# Fitting a minibinder to a charged and partly hydrophobic site

This site on the beta-lactamase hydrolase-like protein phosphatase-like domain-containing protein sets glutamates and arginines beside hydrophobic side chains. A binder must cover the nonpolar surface without burying charges unpaired. All structures and binding effects here are computed estimates, untested by experiment.

Target: MDIRQLTPDFAVSPQIDPTDVPQIAAAGFKTVVCNRPDEEVPVELGFETMKIAVEAAGLTFINLPATHQTLSLNMAQHQASLVDDAGGPVLAYCASGTRSSIIWSFGMAGRLPTDEIISATTKAGYQLGQMRPQLDAIAAQ

Starting binder: MSEKLRAFKEELQKYANKGITDEEFKSIAIKYLGSKPSDIQGAFRLSDDELALVYKGKIYFITIVDGKIIIN

Modelled complex:
Amino acid sequence: MDIRQLTPDFAVSPQIDPTDVPQIAAAGFKTVVCNRPDEEVPVELGFETMKIAVEAAGLTFINLPATHQTLSLNMAQHQASLVDDAGGPVLAYCASGTRSSIIWSFGMAGRLPTDEIISATTKAGYQLGQMRPQLDAIAAQ
Amino acid sequence: MSEKLRAFKEELQKYANKGITDEEFKSIAIKYLGSKPSDIQGAFRLSDDELALVYKGKIYFITIVDGKIIIN
Repeated sequence: MDIRQLTPDFAVSPQIDPTDVPQIAAAGFKTVVCNRPDEEVPVELGFETMKIAVEAAGLTFINLPATHQTLSLNMAQHQASLVDDAGGPVLAYCASGTRSSIIWSFGMAGRLPTDEIISATTKAGYQLGQMRPQLDAIAAQ
Repeated sequence: MSEKLRAFKEELQKYANKGITDEEFKSIAIKYLGSKPSDIQGAFRLSDDELALVYKGKIYFITIVDGKIIIN
């Protein structure tokens, strides 16, 4: 299990499986967000399987897959609001954690300085500096 | 999926088991999708098995899963 902390309240990771969930709960996470579309994984890793495992551990599960049809500033702001309202640390996952980090970055644009967003994702191991123009554009809205 | 995106996906499929370089990815995107240069706003590698394409204002996520190209 590979947890990539972005803020005290939010982390991302590569794909997880049901056997990771007890460790995720023990680490203090209260909410797990799946950003990975089901067509990318076998049924054993599909969102319904993961939902069952996460809820059995007493955590909240949210399925919020990122595709060209679903990814928008509204979706990113919705995920940021879920983190704000979660009442404890949130873990979001996709294939590598990169899409979850992009969604987080778009949701935080204008709330955190762009340099702080890029610093956090770089420290977590994601090279998202090329998205600075997009982050700056969102922040200027 | 548009006819251009389907043709693009079919070409990428030829690289699924041998990998694709950033230069090859960008070249294929231009060839199949670049009839207006402004239609492609970006082409990025996200990880070893993940690419992103900004095409006509949308971000497409391109993954390789068990040798199959999936575009989301």

Residues belong to the binder unless marked as the target's. Each mutant is made from and compared with the running best, initially the starting binder.

## Mutant 1: F61Y

Phe61, on strand 3, rests against target Ala66, Leu71 and Arg99. Could you say whether F61Y favours binding?

Result: No, it is predicted to be very unfavourable. No reliable complex emerges. The added hydroxyl may be costly to bury.

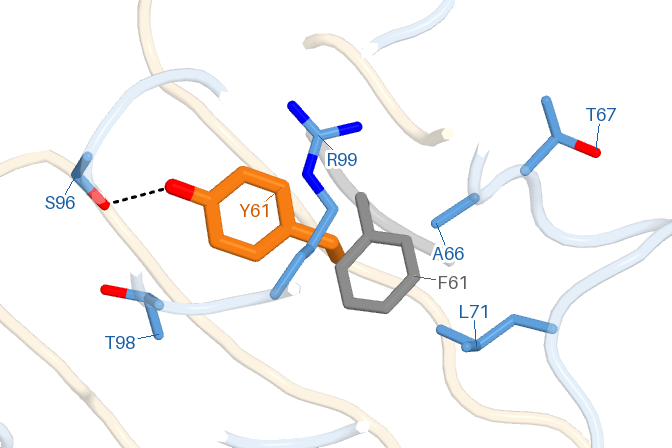
F61Y near target Ala66, Leu71 and Arg99, with the old side chain gray, the new orange and the target's residues blue. Only one of the repeated predictions is pictured each time, with dashes for its possible hydrogen bonds; the discussion ignores those that don't recur across predictions.

## Mutant 2: E50D

Glu50, on strand 2, hydrogen-bonds to target Ser96 and forms a salt bridge with target Arg99. Is E50D likely to gain or lose affinity?

Result: It is predicted to lose heavily. The binder's placement becomes uncertain. Aspartate keeps the charge but, one methylene shorter, probably cannot reach these partners.

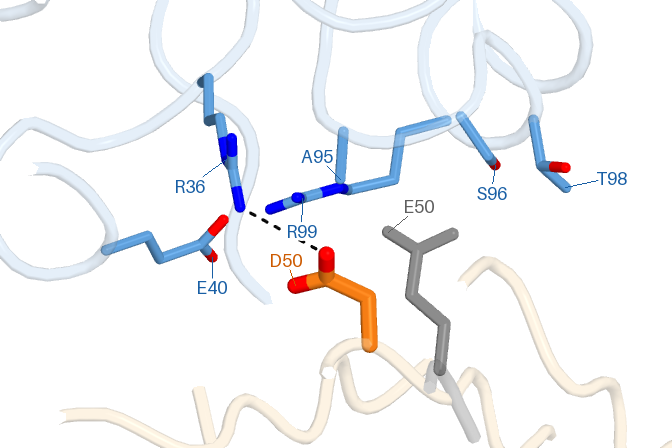
E50D near target Ser96 and Arg99.

## Mutant 3: Y60Q+T63W

On strand 3, Tyr60 lies against target His68, while Thr63 grazes target Glu40 and Arg99. Is it true that Y60Q+T63W would impair recognition?

Result: True, predicted recognition is badly impaired. No dependable pose remains. Either the lost ring or tryptophan's bulk could be responsible.

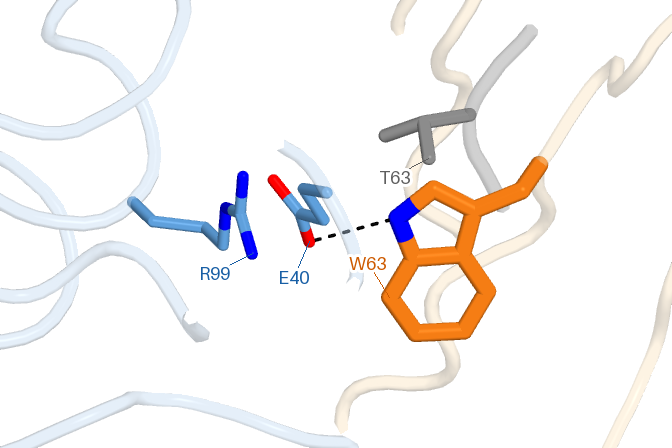
T63W near target Glu40 and Arg99.

## Mutant 4: V65K

Val65, on strand 3, touches target Glu40. Is binding gained or reduced with V65K?

Result: Greatly reduced, in the prediction. Lysine might seem a natural partner for glutamate, but without a trustworthy pose the loss goes unexplained.

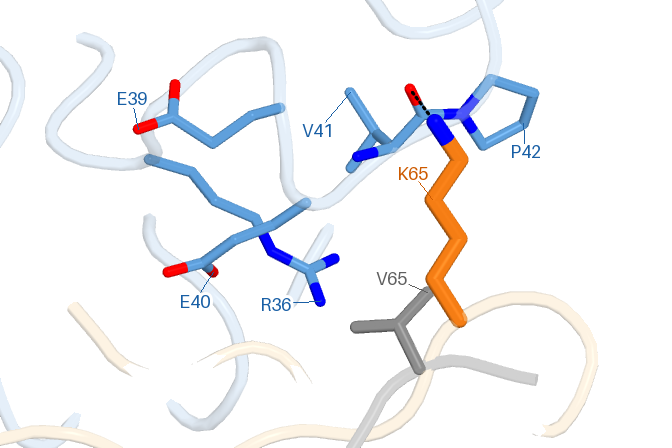
V65K near target Arg36, Glu39 and Glu40.

## Mutant 5: L46T

Leu46, on strand 1, contacts target Thr98 and Ile102. Is L46T a favourable change?

Result: Yes, it is predicted to be favourable and is carried forward. Thr46 keeps only target Thr98, and its smaller size may let Phe61 reach target Ile102, a new contact. Asn72 adds a backbone hydrogen bond to target His68, while Ile59 leaves target Leu71.

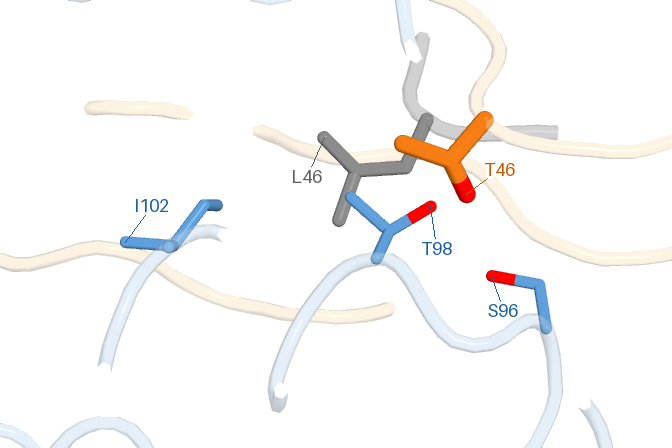
L46T near target Thr98 and Ile102.

## Mutant 6: N72Q

Asn72, on strand 4, hydrogen-bonds to target Glu40, touches target Thr67 and bonds through its backbone to target His68. Should N72Q gain or lose affinity?

Result: It is expected to lose affinity. Gln72 keeps the backbone bonds and touches target Pro37, Glu40 and Thr67, but loses the hydrogen bond to that glutamate, the likely cost.

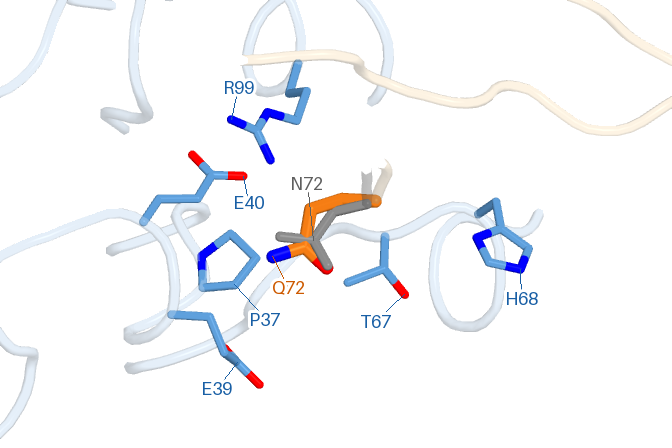
N72Q near target Glu40, Thr67 and His68.

## Mutant 7: F44M

Phe44, on strand 1, leans on target Gln130 and Met131. F44M would impair recognition: true?

Result: Not true; predicted recognition improves, and F44M joins the running best. Met44 keeps both partners. Hydrogen bonds appear from Asp22 to target Gln130, from Thr46 to target Thr98, and between the backbones of Thr46 and target Gln127. Flexible methionine may let the strand settle closer.

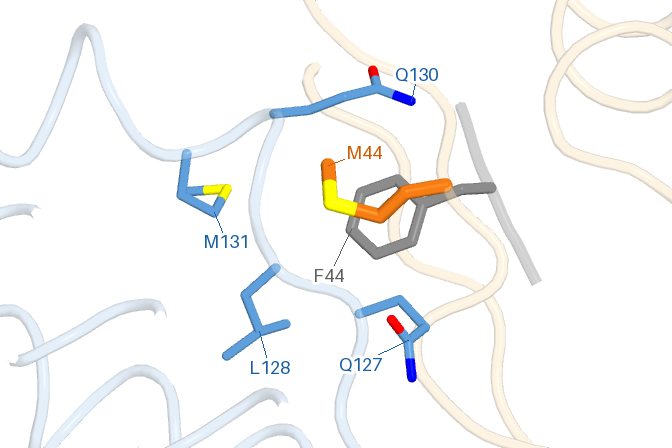
F44M near target Gln127, Gln130 and Met131.

## Mutant 8: D22N+N72Y

Asp22, on helix 2, hydrogen-bonds to target Gln130; Asn72 engages target Glu40, Thr67 and His68. Is binding gained or reduced with D22N+N72Y?

Result: Modelled binding is sharply reduced. No convincing arrangement is found. Tyrosine may crowd the site, though removing Asp22's charge could also matter.

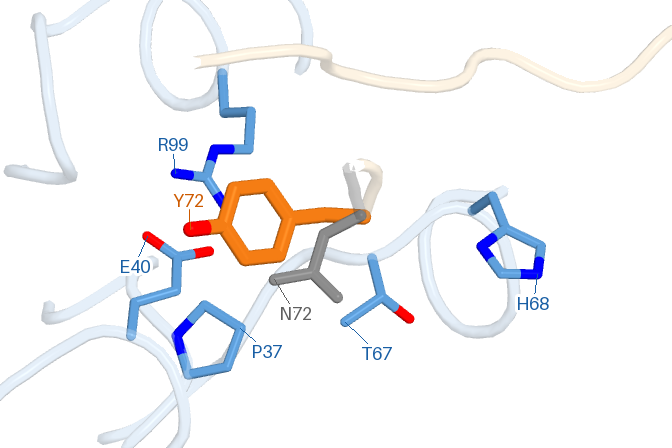
N72Y near target Glu40, Thr67 and His68.

## Mutant 9: N72P

Asn72 offers its amide to target Glu40 and its backbone to target His68. Would you call N72P favourable?

Result: No, the prediction is strongly unfavourable. Pro72 touches target Pro37 and retains the backbone bonds, but cannot donate a hydrogen bond to target Glu40. Asp22 and Thr46 also lose their bonds to target Gln130 and Thr98, apparently outweighing new contacts from Lys58, Ile59 and Thr63.

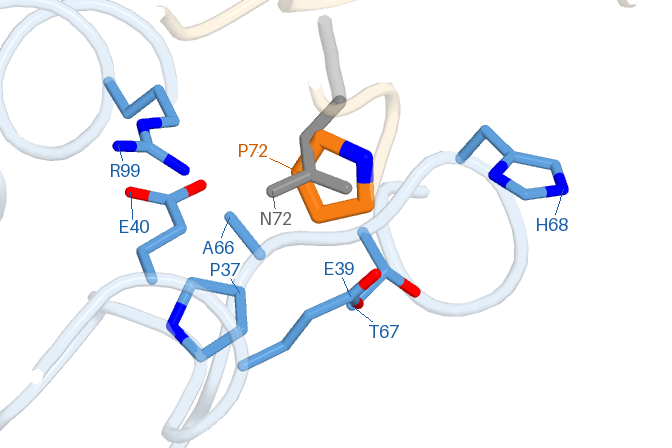
N72P near target Pro37, Glu40 and His68.

## Mutant 10: N72Q

With Met44 now in place, Asn72 still bonds to target Glu40 and His68. Is N72Q likely to gain or lose affinity here?

Result: Likely neither; predicted affinity holds, and the running best keeps Asn72. This time Gln72 preserves the hydrogen bond to target Glu40, which may explain the difference from mutant 6.

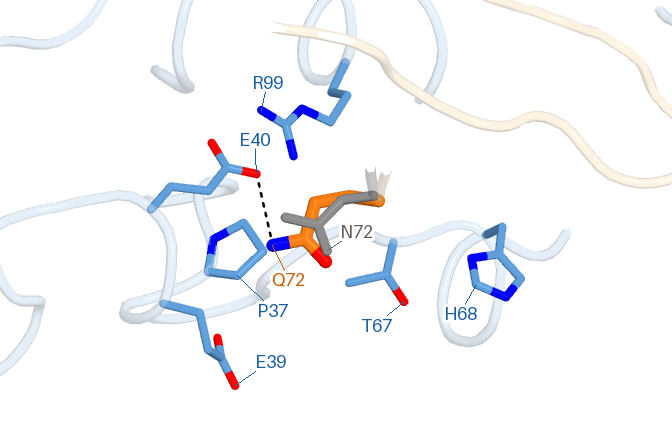
N72Q near target Glu40, Thr67 and His68.

## Mutant 11: F61Y

Phe61 now nestles among target Thr67, Leu71, Thr98, Arg99 and Ile102. Is it true that F61Y would impair recognition here?

Result: True, modelled recognition suffers severely. Again the pose is unreliable, suggesting that this pocket accommodates a hydroxyl poorly.

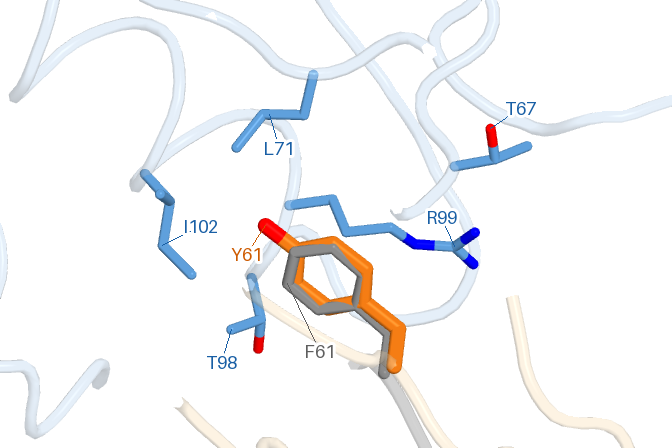
F61Y near target Leu71, Arg99 and Ile102.

## Mutant 12: L51F+T63L

Leu51, on strand 2, has no lasting target contact; Thr63 brushes target Ala95 and Arg99. Is binding gained or reduced with L51F+T63L?

Result: Predicted binding is gained, and both mutations are kept. Leu63 and Ile70 now press against target Glu40. Met44 trades target Gln130 for Gln127, and Asp22 and Ala43 lose their bonds to target Gln130. Leucine may cover the glutamate's methylenes, but Phe51, though still without steady contact, could contribute indirectly.

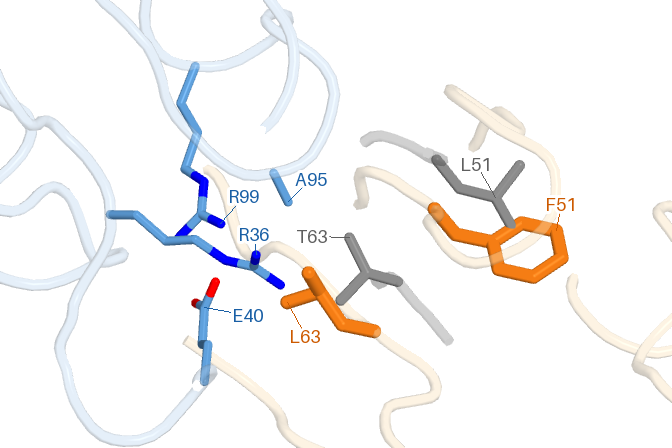
L51F+T63L, with target Arg36, Glu40, Ala95 and Arg99.

## Mutant 13: T46S+Y60A

Thr46 meets target Thr98, and Tyr60 meets target His68. Could T46S+Y60A be favourable?

Result: No, it is computed to be unfavourable. Both smaller residues keep their partners but presumably cover less surface; their effects cannot be separated. Ile59 gains target Met131, while Met44 loses target Gln127 and Lys58 loses target His68.

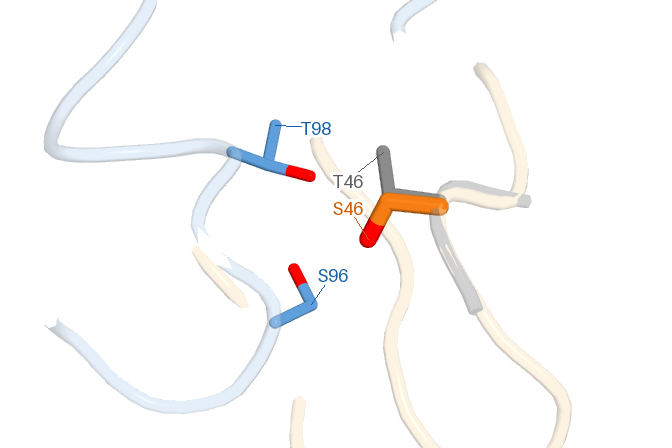
T46S near target Ser96 and Thr98.

## Mutant 14: A43E

Ala43, on strand 1, only skims target Gln130. Is A43E likely to gain or lose affinity?

Result: Likely neither; affinity is predicted to hold, and Ala43 stays. Asn72 gains a backbone bond to target His68, but Glu43 finds no steady partner, probably leaving its charge in solvent.

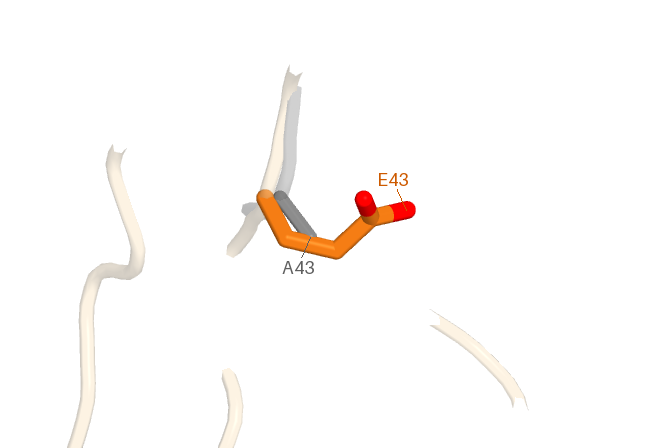
A43E, with no target residue near enough to draw.

## Mutant 15: F61Q+N72H

Phe61 contacts target Leu71, Arg99 and Ile102; Asn72 bonds to target Glu40 and touches target Thr67. F61Q+N72H would impair recognition: true?

Result: True, predicted recognition is far poorer. The binder cannot be reliably placed. Glutamine probably suits the pocket badly, and histidine may disturb the hydrogen bond; either could be responsible.

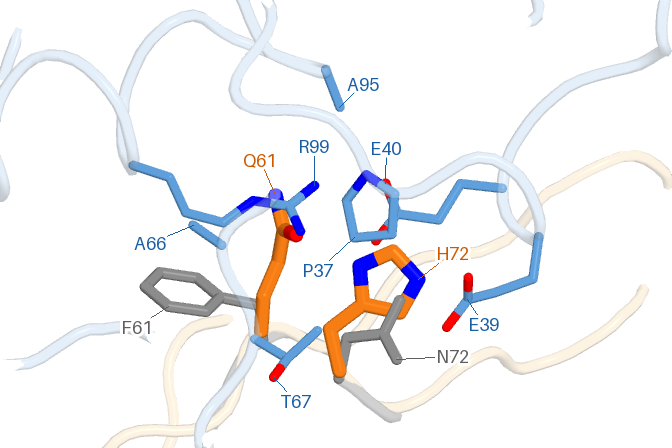
F61Q+N72H laid onto the earlier design's pose, near target Glu40, Thr67 and Arg99.

## Mutant 16: L63K

Leu63 lies against target Glu40. Is binding gained or reduced with L63K?

Result: Greatly reduced, by prediction. No credible pose results. Nearby target Arg36 and Arg99 may repel the lysine.

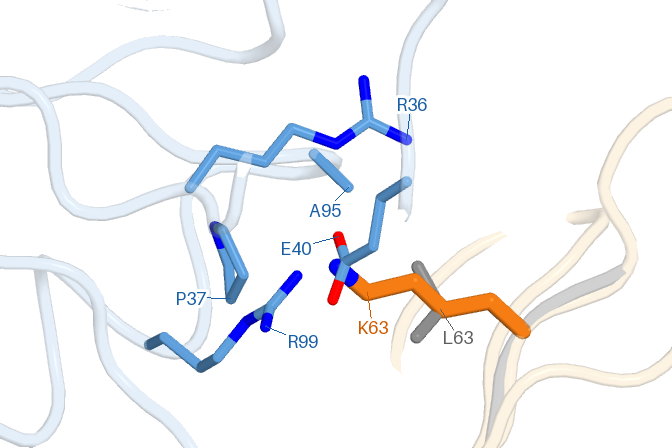
L63K laid onto the earlier design's pose, near target Arg36, Glu40 and Arg99.

## The overall best: F44M+L46T+L51F+T63L

Mutant 12 has a confidently modelled interface and is predicted to bind far better than the start.

Final binder: MSEKLRAFKEELQKYANKGITDEEFKSIAIKYLGSKPSDIQGAMRTSDDEFALVYKGKIYFILIVDGKIIIN

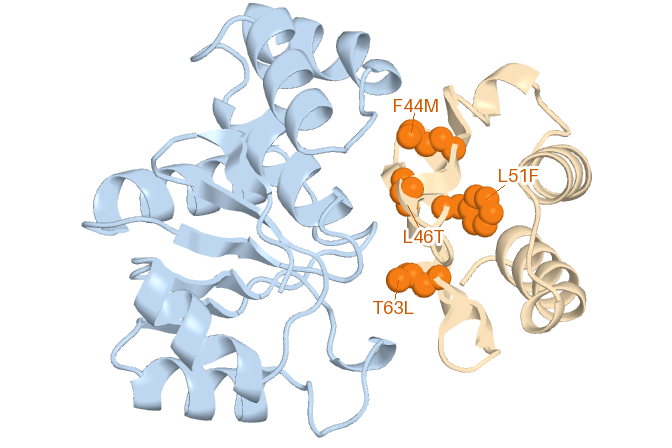
The final complex, target pale blue and binder pale orange, with side chains that differ from the start as orange spheres.

## What this target wants

The predictions favour a plain aromatic ring at binder position 61, against target Leu71, Arg99 and Ile102; glutamate's reach at 50, toward target Ser96; and an amide at 72, most dependably asparagine, hydrogen-bonded to target Glu40.

Around these, they favour flexible Met44, compact Thr46 and nonpolar Leu63, the last tested only alongside Phe51. Lys58 and Tyr60 cover target His68, Ile59 meets target Phe106, and Ile70 touches target Glu40.

They discourage tyrosine at 61, aspartate at 50, proline at 72 and shrinking 46 and 60 together. At 63 and 65 they prefer nonpolar side chains to lysine, despite the target glutamate nearby.